Interface mutations in an antibody Fv directed at a DUF317 domain-containing protein

The site on this DUF317 domain-containing protein from Halobacteria posed a problem of mixed chemistry. Acidic and basic side chains lay among proline and leucine residues, so a binder had to cover nonpolar surface while leaving charged groups either solvated or paired.

The target sequence was: MAVHNSREEGDRVGTLPGVVPFSLEYSTRLSWELGSRSVQDEEATLLGTWTHEGRKWRVSLFAVTSETALIRVRTPVGRERFYGAIRSELDSALQELESTPLWHRLE

The starting Fv was: VH: QVQLVQSGAEVKKPGASVKVSCKASGYTFTDHSIHWVRQAPGQGLEWMGYIYPYNGSEKYNEKFRGKATMTSDTSASTAYMELSSLRSDDTAVYYCARFGDGHGYLGYWGQGTTVTVSS VL: DIVMTQSPSTLSASVGDRVTITCKASQDINKYLAWYQQKPGKAPKLLISDASTLQSGVPSRFSGSGSGTEFTLTISSLQPDDFATYFCQQDYSAPATFGQGTKLEIK

The predicted pose of the binder on its target:
């Protein structure tokens, strides 16, 4: 259990923003530098990008290795947040993103 | 002031088609899906589907697949629903609607368009 | 499709009465239920989202409760403006489906 309150509004370390329609049992928030490099330089495979109703939020899911995944969240102010996760959790995340009328696939 | 204004009542014969319009204002049209809901006389409500104007993506209740076609014209901030091969049991009020702010329930509604199909 | 069944179909009541309308889902829908009010010749108006969240501008005499398969809408002290038809709607699984409606009439 790791609820680590900080002065950051509405977000906990390693916790996805509440607007995201899925949750992860294990996730670790990455620095922007590490997350950005992982997407760009690594053999990450983009599984899709979705936008929330109102187009203020975006979520992208990446398969990085057979065991690891990356989630990129673009916030309303345009900042990108990166979360490392377990690859096996991506199936349910994909299903939630595809089934909700609140999120629309962009690519 | 989100507002959805629909086209006027239609009277049609069986076999014809009808296209209902829904003009949106008070928000960025491409940011939100437009949903269509049917209400037959004295009946409850049926969700028909939506269009997402940003990229034209559509989702239909299977009951209305092949009957309804949902489109949009971004330059006119207008969504359309076309009903084909009209039958008398297509007689209903048709509403367009948008999700309310911050949730996935229909918070903004057009005034409804009555479509009457009779011989 | 998830079937939503409302009871009663018609309810006669007097101003000042406490009234309760019930909605049952054919399967567990968590909290993903809304209540709408509709007056003759008018579009539905959203009253309650996610089973219990009162919408802005809706009088506090309206409340909702329930989860899983049984949900209630309660009006604590009926006012003349409250005579209308009420619909529940699930948003758990596509297609979204509505109850058949409960007509609230003046006694």
């Amino acid at each position: 259990m790791a609820v680590h309150n900080s002065r950051e509004e509405g977000d906990r370390v390693g916790t996805l923003p509440g607007v995201v329609p899925f949750s992860l049992e294990y996730s670790t928030r990455l620095s922007w530098e590490l997350g950005s490099r992982s997407v760009q330089d690594e053999e990450a495979t983009l599984l899709g990008t979705w936008t929330h109703e109102g187009r203020k939020w975006r979520v992208s899911l990446f398969a990085v290795t057979s065991e690891t995944a990356l989630i990129r969240v673009r916030t309303p102010v345009g900042r990108e947040r990166f979360y490392g996760a377990i690859r096996s959790e991506l199936d349910s995340a994909l299903q939630e993103l595809e089934s909700t009328p609140l999120w629309h696939r962009l690519e | 002031q989100v507002q959805l204004v629909q086209s006027g009542a239609e009277v049609k014969k069986p076999g014809a088609s009808v296209k209902v319009s829904c003009k949106a204002s008070g928000y960025t049209f491409t940011d939100h899906s437009i949903h269509w809901v049917r209400q037959a006389p004295g009946q409850g409500l049926e969700w028909m589907g939506y269009i997402y104007p940003y990229n034209g993506s559509e989702k239909y209740n299977e009951k209305f697949r092949g009957k309804a076609t949902m489109t949009s014209d971004t330059s006119a901030s207008t969504a359309y629903m076309e009903l084909s091969s009209l039958r008398s049991d297509d007689t209903a009020v048709y509403y367009c609607a948008r999700f309310g702010d911050g949730h996935g329930y229909l918070g903004y509604w057009g005034q409804g368009t009555t479509v009457t199909v009779s011989s | 499709d998830i079937v939503m069944t409302q009871s009663p179909s018609t309810l006669s009541a007097s101003v000042g009465d406490r009234v309760t309308i019930t909605c049952k889902a054919s399967q567990d829908i968590n909290k993903y239920l809304a209540w709408y009010q509709q007056k003759p010749g008018k579009a539905p108006k959203l009253l309650i989202s996610d089973a219990s969240t009162l919408q802005s501008g809706v009088p506090s005499r309206f409340s909702g409760s329930g989860s899983g398969t049984e949900f209630t809408l309660t009006i604590s002290s009926l006012q003349p403006d409250d005579f209308a038809t009420y619909f529940c709607q699930q948003d758990y699984s596509a297609p979204a489906t509505f109850g058949q409606g409960t007509k609230l009439e003046i006694k």

All structures and binding outcomes were in silico predictions based on a model's assessment of the interface, and none was measured. Binder residues carry the label HC (heavy chain) or LC (light chain) and are numbered sequentially along each chain, not by an antibody scheme. Each candidate was made from, and compared with, the baseline, meaning the best design up to that point.

Y to L at HC position 54, in CDR-H2, was predicted to be tolerated, and the baseline was unchanged. The tyrosine had rested against target R55 and L106, whereas leucine only grazed L106. The ring's broader contact therefore seemed to contribute little in this pose.

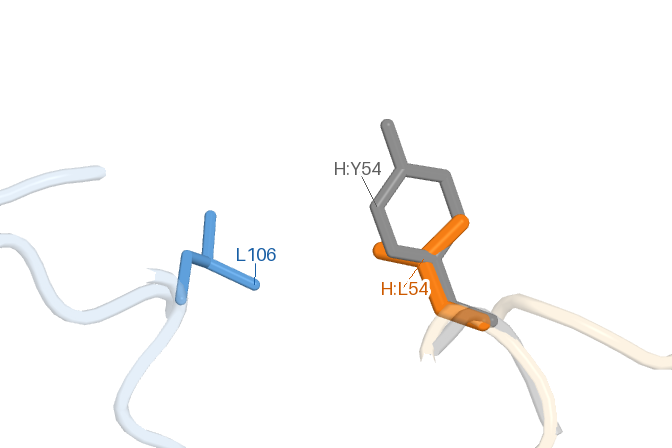
Y to L at HC position 54 is shown near target L106, with the old side chain gray, the new one orange and the target blue. In every panel, a dashed line is a polar contact in that particular model; the description keeps to bonds found in a majority of the models.

F to L at HC position 99, in CDR-H3, was also predicted to be tolerated and was not adopted. Leucine stayed against target E53 and L102 but lost P101, and the pose shifted. HC Y50 and HC G102 gained hydrogen bonds to the target backbone at L102 and G54, while HC D31 and HC N55 lost theirs to G54 and R105. These gains and losses may have offset each other.

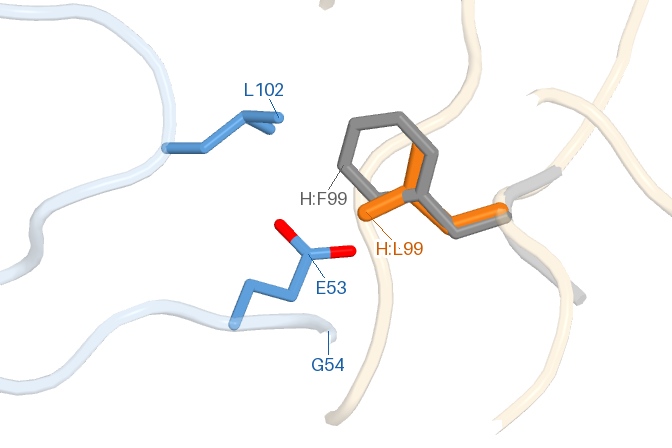
F to L at HC position 99 is shown with target E53, G54 and L102.

The mutation D to A at LC position 91, in CDR-L3, was predicted to be advantageous and entered the baseline. Aspartate had made only glancing contact with target P101, while alanine formed a backbone-to-backbone hydrogen bond with target V3. Because such a bond needs no particular side chain, the benefit may have come from removing a carboxylate that had no charged partner on the target.

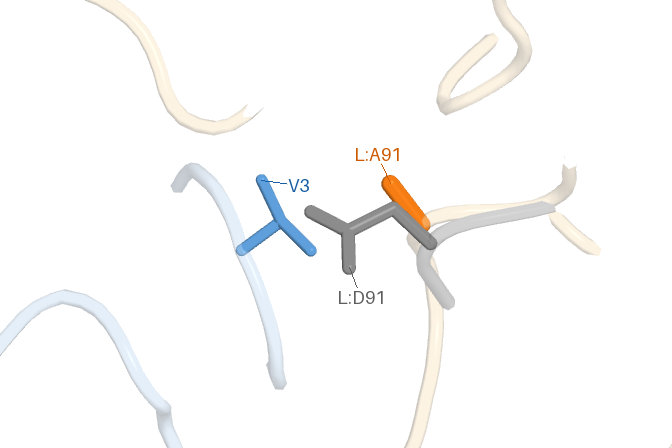
D to A at LC position 91 is shown with target V3.

A candidate carrying A to Y at LC position 91 was predicted to be advantageous in turn and became the baseline. The bond to target V3 gave way to faint contacts with target M1, A2 and H4, which did not explain the gain. Alanine and tyrosine differ greatly in size but are both uncharged, consistent with aspartate's charge having been unfavorable here.

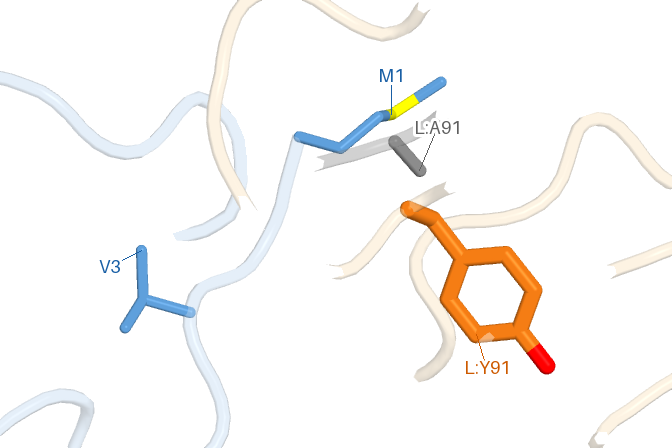
A to Y at LC position 91 is shown with target M1 and V3.

S to E at HC position 33, in CDR-H1, was predicted to be severely damaging, so serine was kept. Serine had hydrogen-bonded to target E53 through both its backbone and its hydroxyl, and the variant could not be placed reliably on the target. A longer, negative side chain beside that glutamate could plausibly have caused both crowding and repulsion.

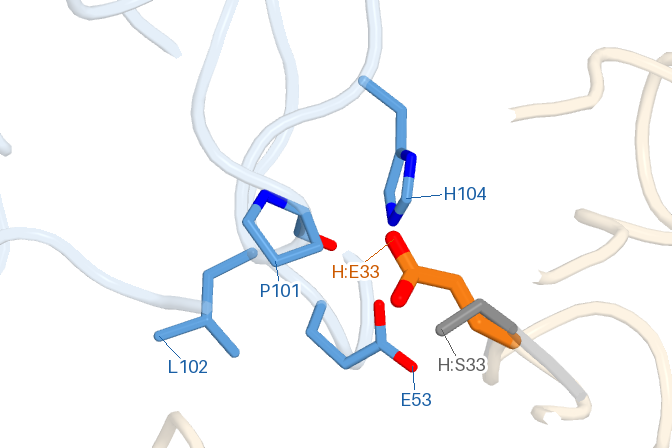
S to E at HC position 33 is overlaid on the baseline pose with target E53, P101, L102 and H104.

In CDR-L1, Y to Q at LC position 32 was predicted to be tolerated, leaving the baseline as it was. The tyrosine had lain against target H4, but glutamine found no stable partner and the pose moved. That aromatic contact appeared dispensable.

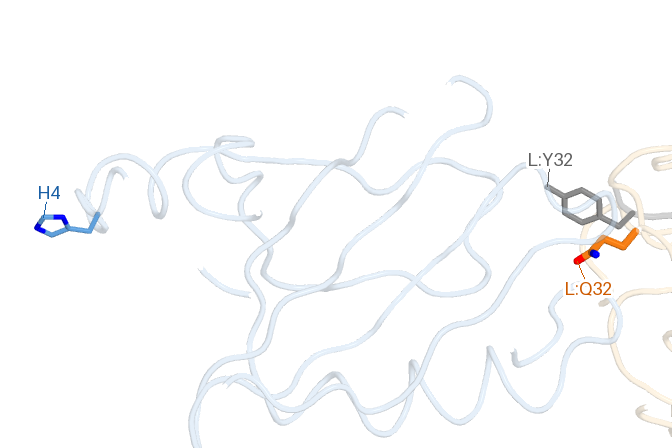
Y to Q at LC position 32 is shown with target H4.

G to T at HC position 104, in CDR-H3, was predicted to be damaging and was set aside. Glycine had only brushed target M1 and L102, whereas threonine packed against P101 and L102. Elsewhere, however, HC K59 lost a hydrogen bond to the backbone of target E98, and HC F99 lost its packing with target E53. The branched side chain may have constrained the loop or displaced its neighbors, costing more than the added contact supplied.

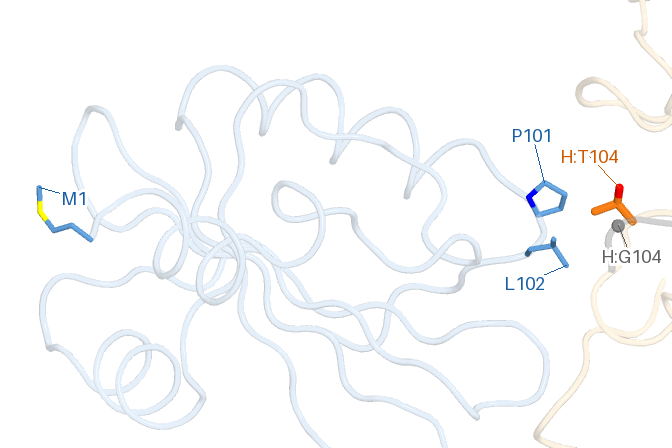
G to T at HC position 104 is shown with target M1, P101 and L102.

The candidate with S to N at HC position 33 was predicted to be severely damaging and was discarded. In place of the serine's hydrogen-bonded arrangement with target E53, no dependable pose emerged. Since asparagine is neutral, charge repulsion could not account for both results at this position. A need for serine's small size and hydroxyl geometry was the likelier common cause.

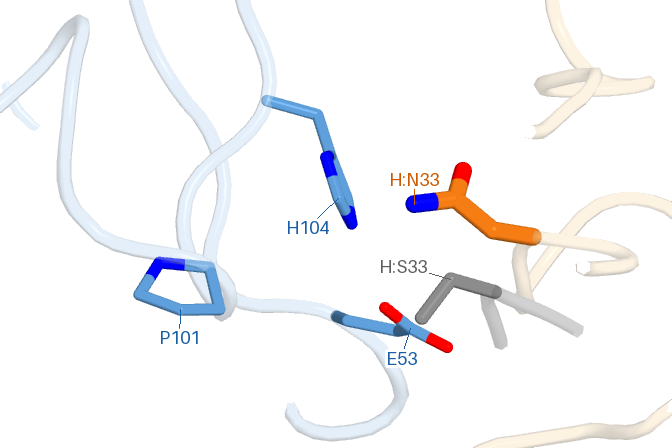
S to N at HC position 33 is shown with target E53, P101 and H104.

A to Y at LC position 94, in CDR-L3, was predicted to be advantageous and was carried forward. Alanine had contacted target M1 and shared a backbone hydrogen bond with it. Tyrosine instead bonded backbone to backbone with target S99 and lay along S99, T100 and P101, where a helix gave way to a loop. Aromatic rings often pack well against proline, which may have favored this arrangement.

The pose shifted as well. HC H32, HC Y50 and HC Y54 gained hydrogen bonds to target E53, H104 and R58, respectively, while HC D31 lost its backbone bond to target G54 and its packing with G54 and R55. The benefit may thus have been spread across both chains.

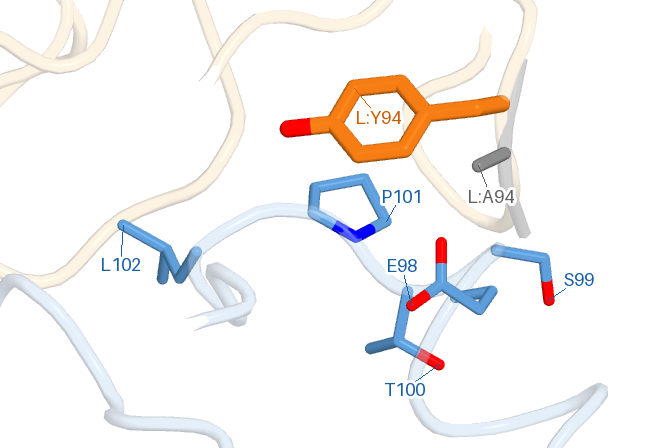
A to Y at LC position 94 is shown with target E98 through L102.

H to K at HC position 103, in CDR-H3, was predicted to be tolerated and did not replace the baseline. Both side chains merely skimmed target L102, and the added positive charge found no acidic partner on the target.

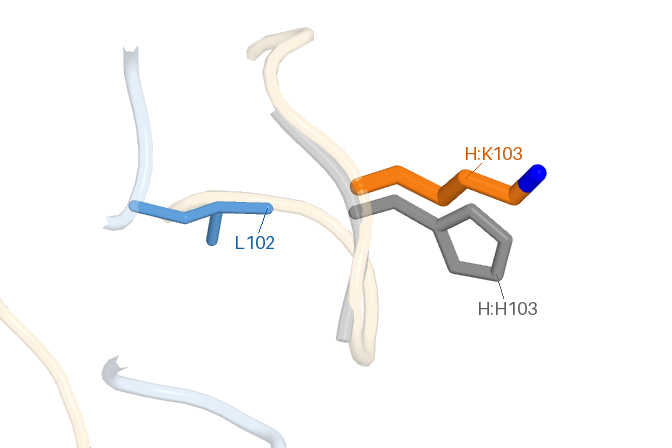
H to K at HC position 103 is shown with target L102.

In CDR-H2, K to R at HC position 59 was predicted to be tolerated, and lysine was retained. Arginine reproduced both the salt bridge with target E98 and the hydrogen bond to its backbone, although HC H32 lost its bond to target E53. Either long, basic side chain seemed able to serve this acidic helix residue.

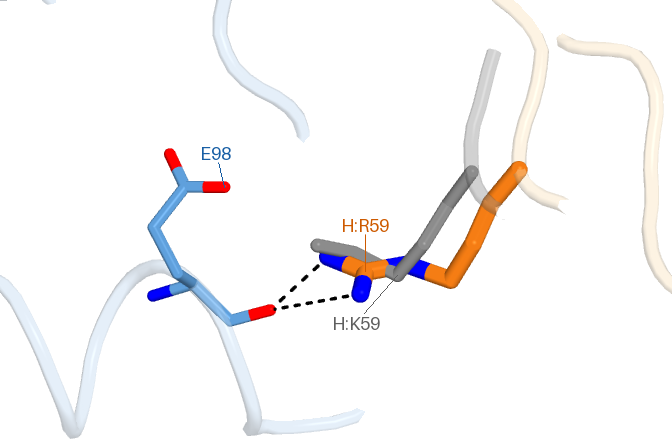
K to R at HC position 59 is shown with target E98.

The mutation N to H at HC position 55, in the same loop, was predicted to be tolerated, with no change of baseline. A hydrogen bond to the backbone of target R105 was exchanged for packing against target L106, which HC Y54 gave up. The histidine ring may have compensated by covering that leucine.

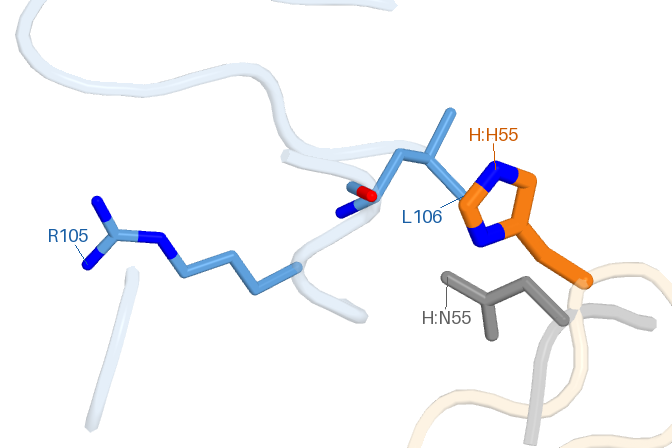
N to H at HC position 55 is shown with target R105 and L106.

Y to F at LC position 92, in CDR-L3, was predicted to be tolerated and was not kept. Tyrosine had lightly touched target S99, T100 and P101, and phenylalanine remained in marginal contact with S99 and P101. The hydroxyl apparently added little.

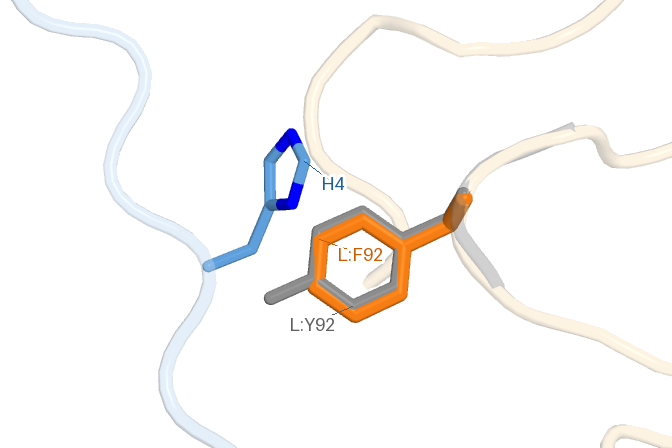
Y to F at LC position 92 is shown with target H4.

A candidate with D to N at HC position 31, in CDR-H1, was predicted to be tolerated, and the baseline stood. Aspartate had formed a salt bridge with target K56 in the baseline pose, whereas asparagine only grazed target E53. The ion pair may have done little more than repay the cost of desolvating its charges.

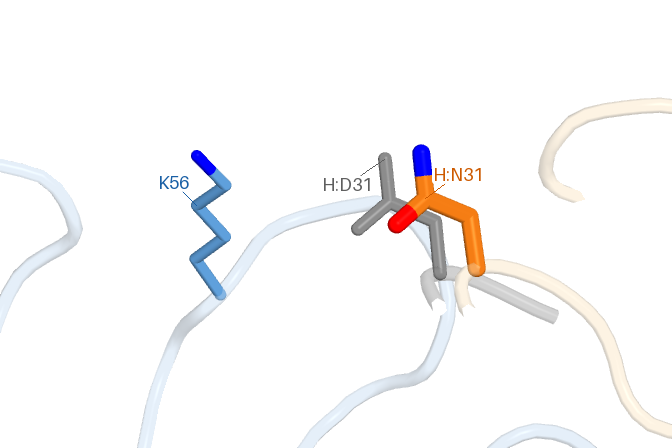
D to N at HC position 31 is shown with target K56.

Y to W at LC position 94 was predicted to be damaging, so tyrosine remained. Tryptophan preserved the backbone bond to target S99 and the packing with S99 and P101 but lost T100, while HC F99 gained packing with target E53. With both alanine and tryptophan ranked below tyrosine, the position seemed to reward a particular shape more than bulk alone.

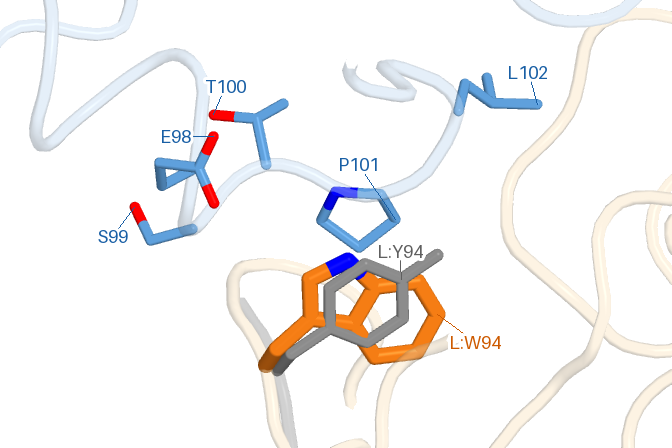
Y to W at LC position 94 is shown with target E98 through L102.

The best design overall differed from the start by D to Y at LC position 91 and A to Y at LC position 94. It ranked far above the start in predicted binding, and its interface was modelled with confidence.

Its sequence was: VH: QVQLVQSGAEVKKPGASVKVSCKASGYTFTDHSIHWVRQAPGQGLEWMGYIYPYNGSEKYNEKFRGKATMTSDTSASTAYMELSSLRSDDTAVYYCARFGDGHGYLGYWGQGTTVTVSS VL: DIVMTQSPSTLSASVGDRVTITCKASQDINKYLAWYQQKPGKAPKLLISDASTLQSGVPSRFSGSGSGTEFTLTISSLQPDDFATYFCQQYYSYPATFGQGTKLEIK

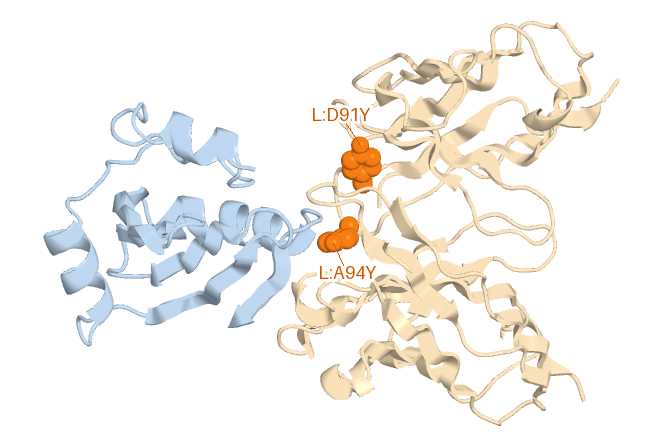
The whole complex is shown with the target pale blue, the binder pale orange and the side chains that differ from the start as orange spheres.

The predictions favored a binder that engaged both the target loop around E53 and the target stretch from E98 to L106. The clearest preferences were for a small serine at HC position 33, hydrogen-bonded to target E53, and a tyrosine at LC position 94, lying along target S99 to P101. LC position 91 did better uncharged, and best as tyrosine, while either lysine or arginine at HC position 59 paired with target E98. HC Y50 and HC Y52 covered target H104, and HC S57 bonded to the backbone of target R105, although these were not varied.

The single substitutions tried at HC positions 31, 54, 55, 99 and 103 and LC positions 32 and 92 made little predicted difference. The predictions disfavored glutamate or asparagine at HC position 33 most strongly. They also went against threonine in place of HC G104, aspartate at LC position 91, and alanine or tryptophan at LC position 94.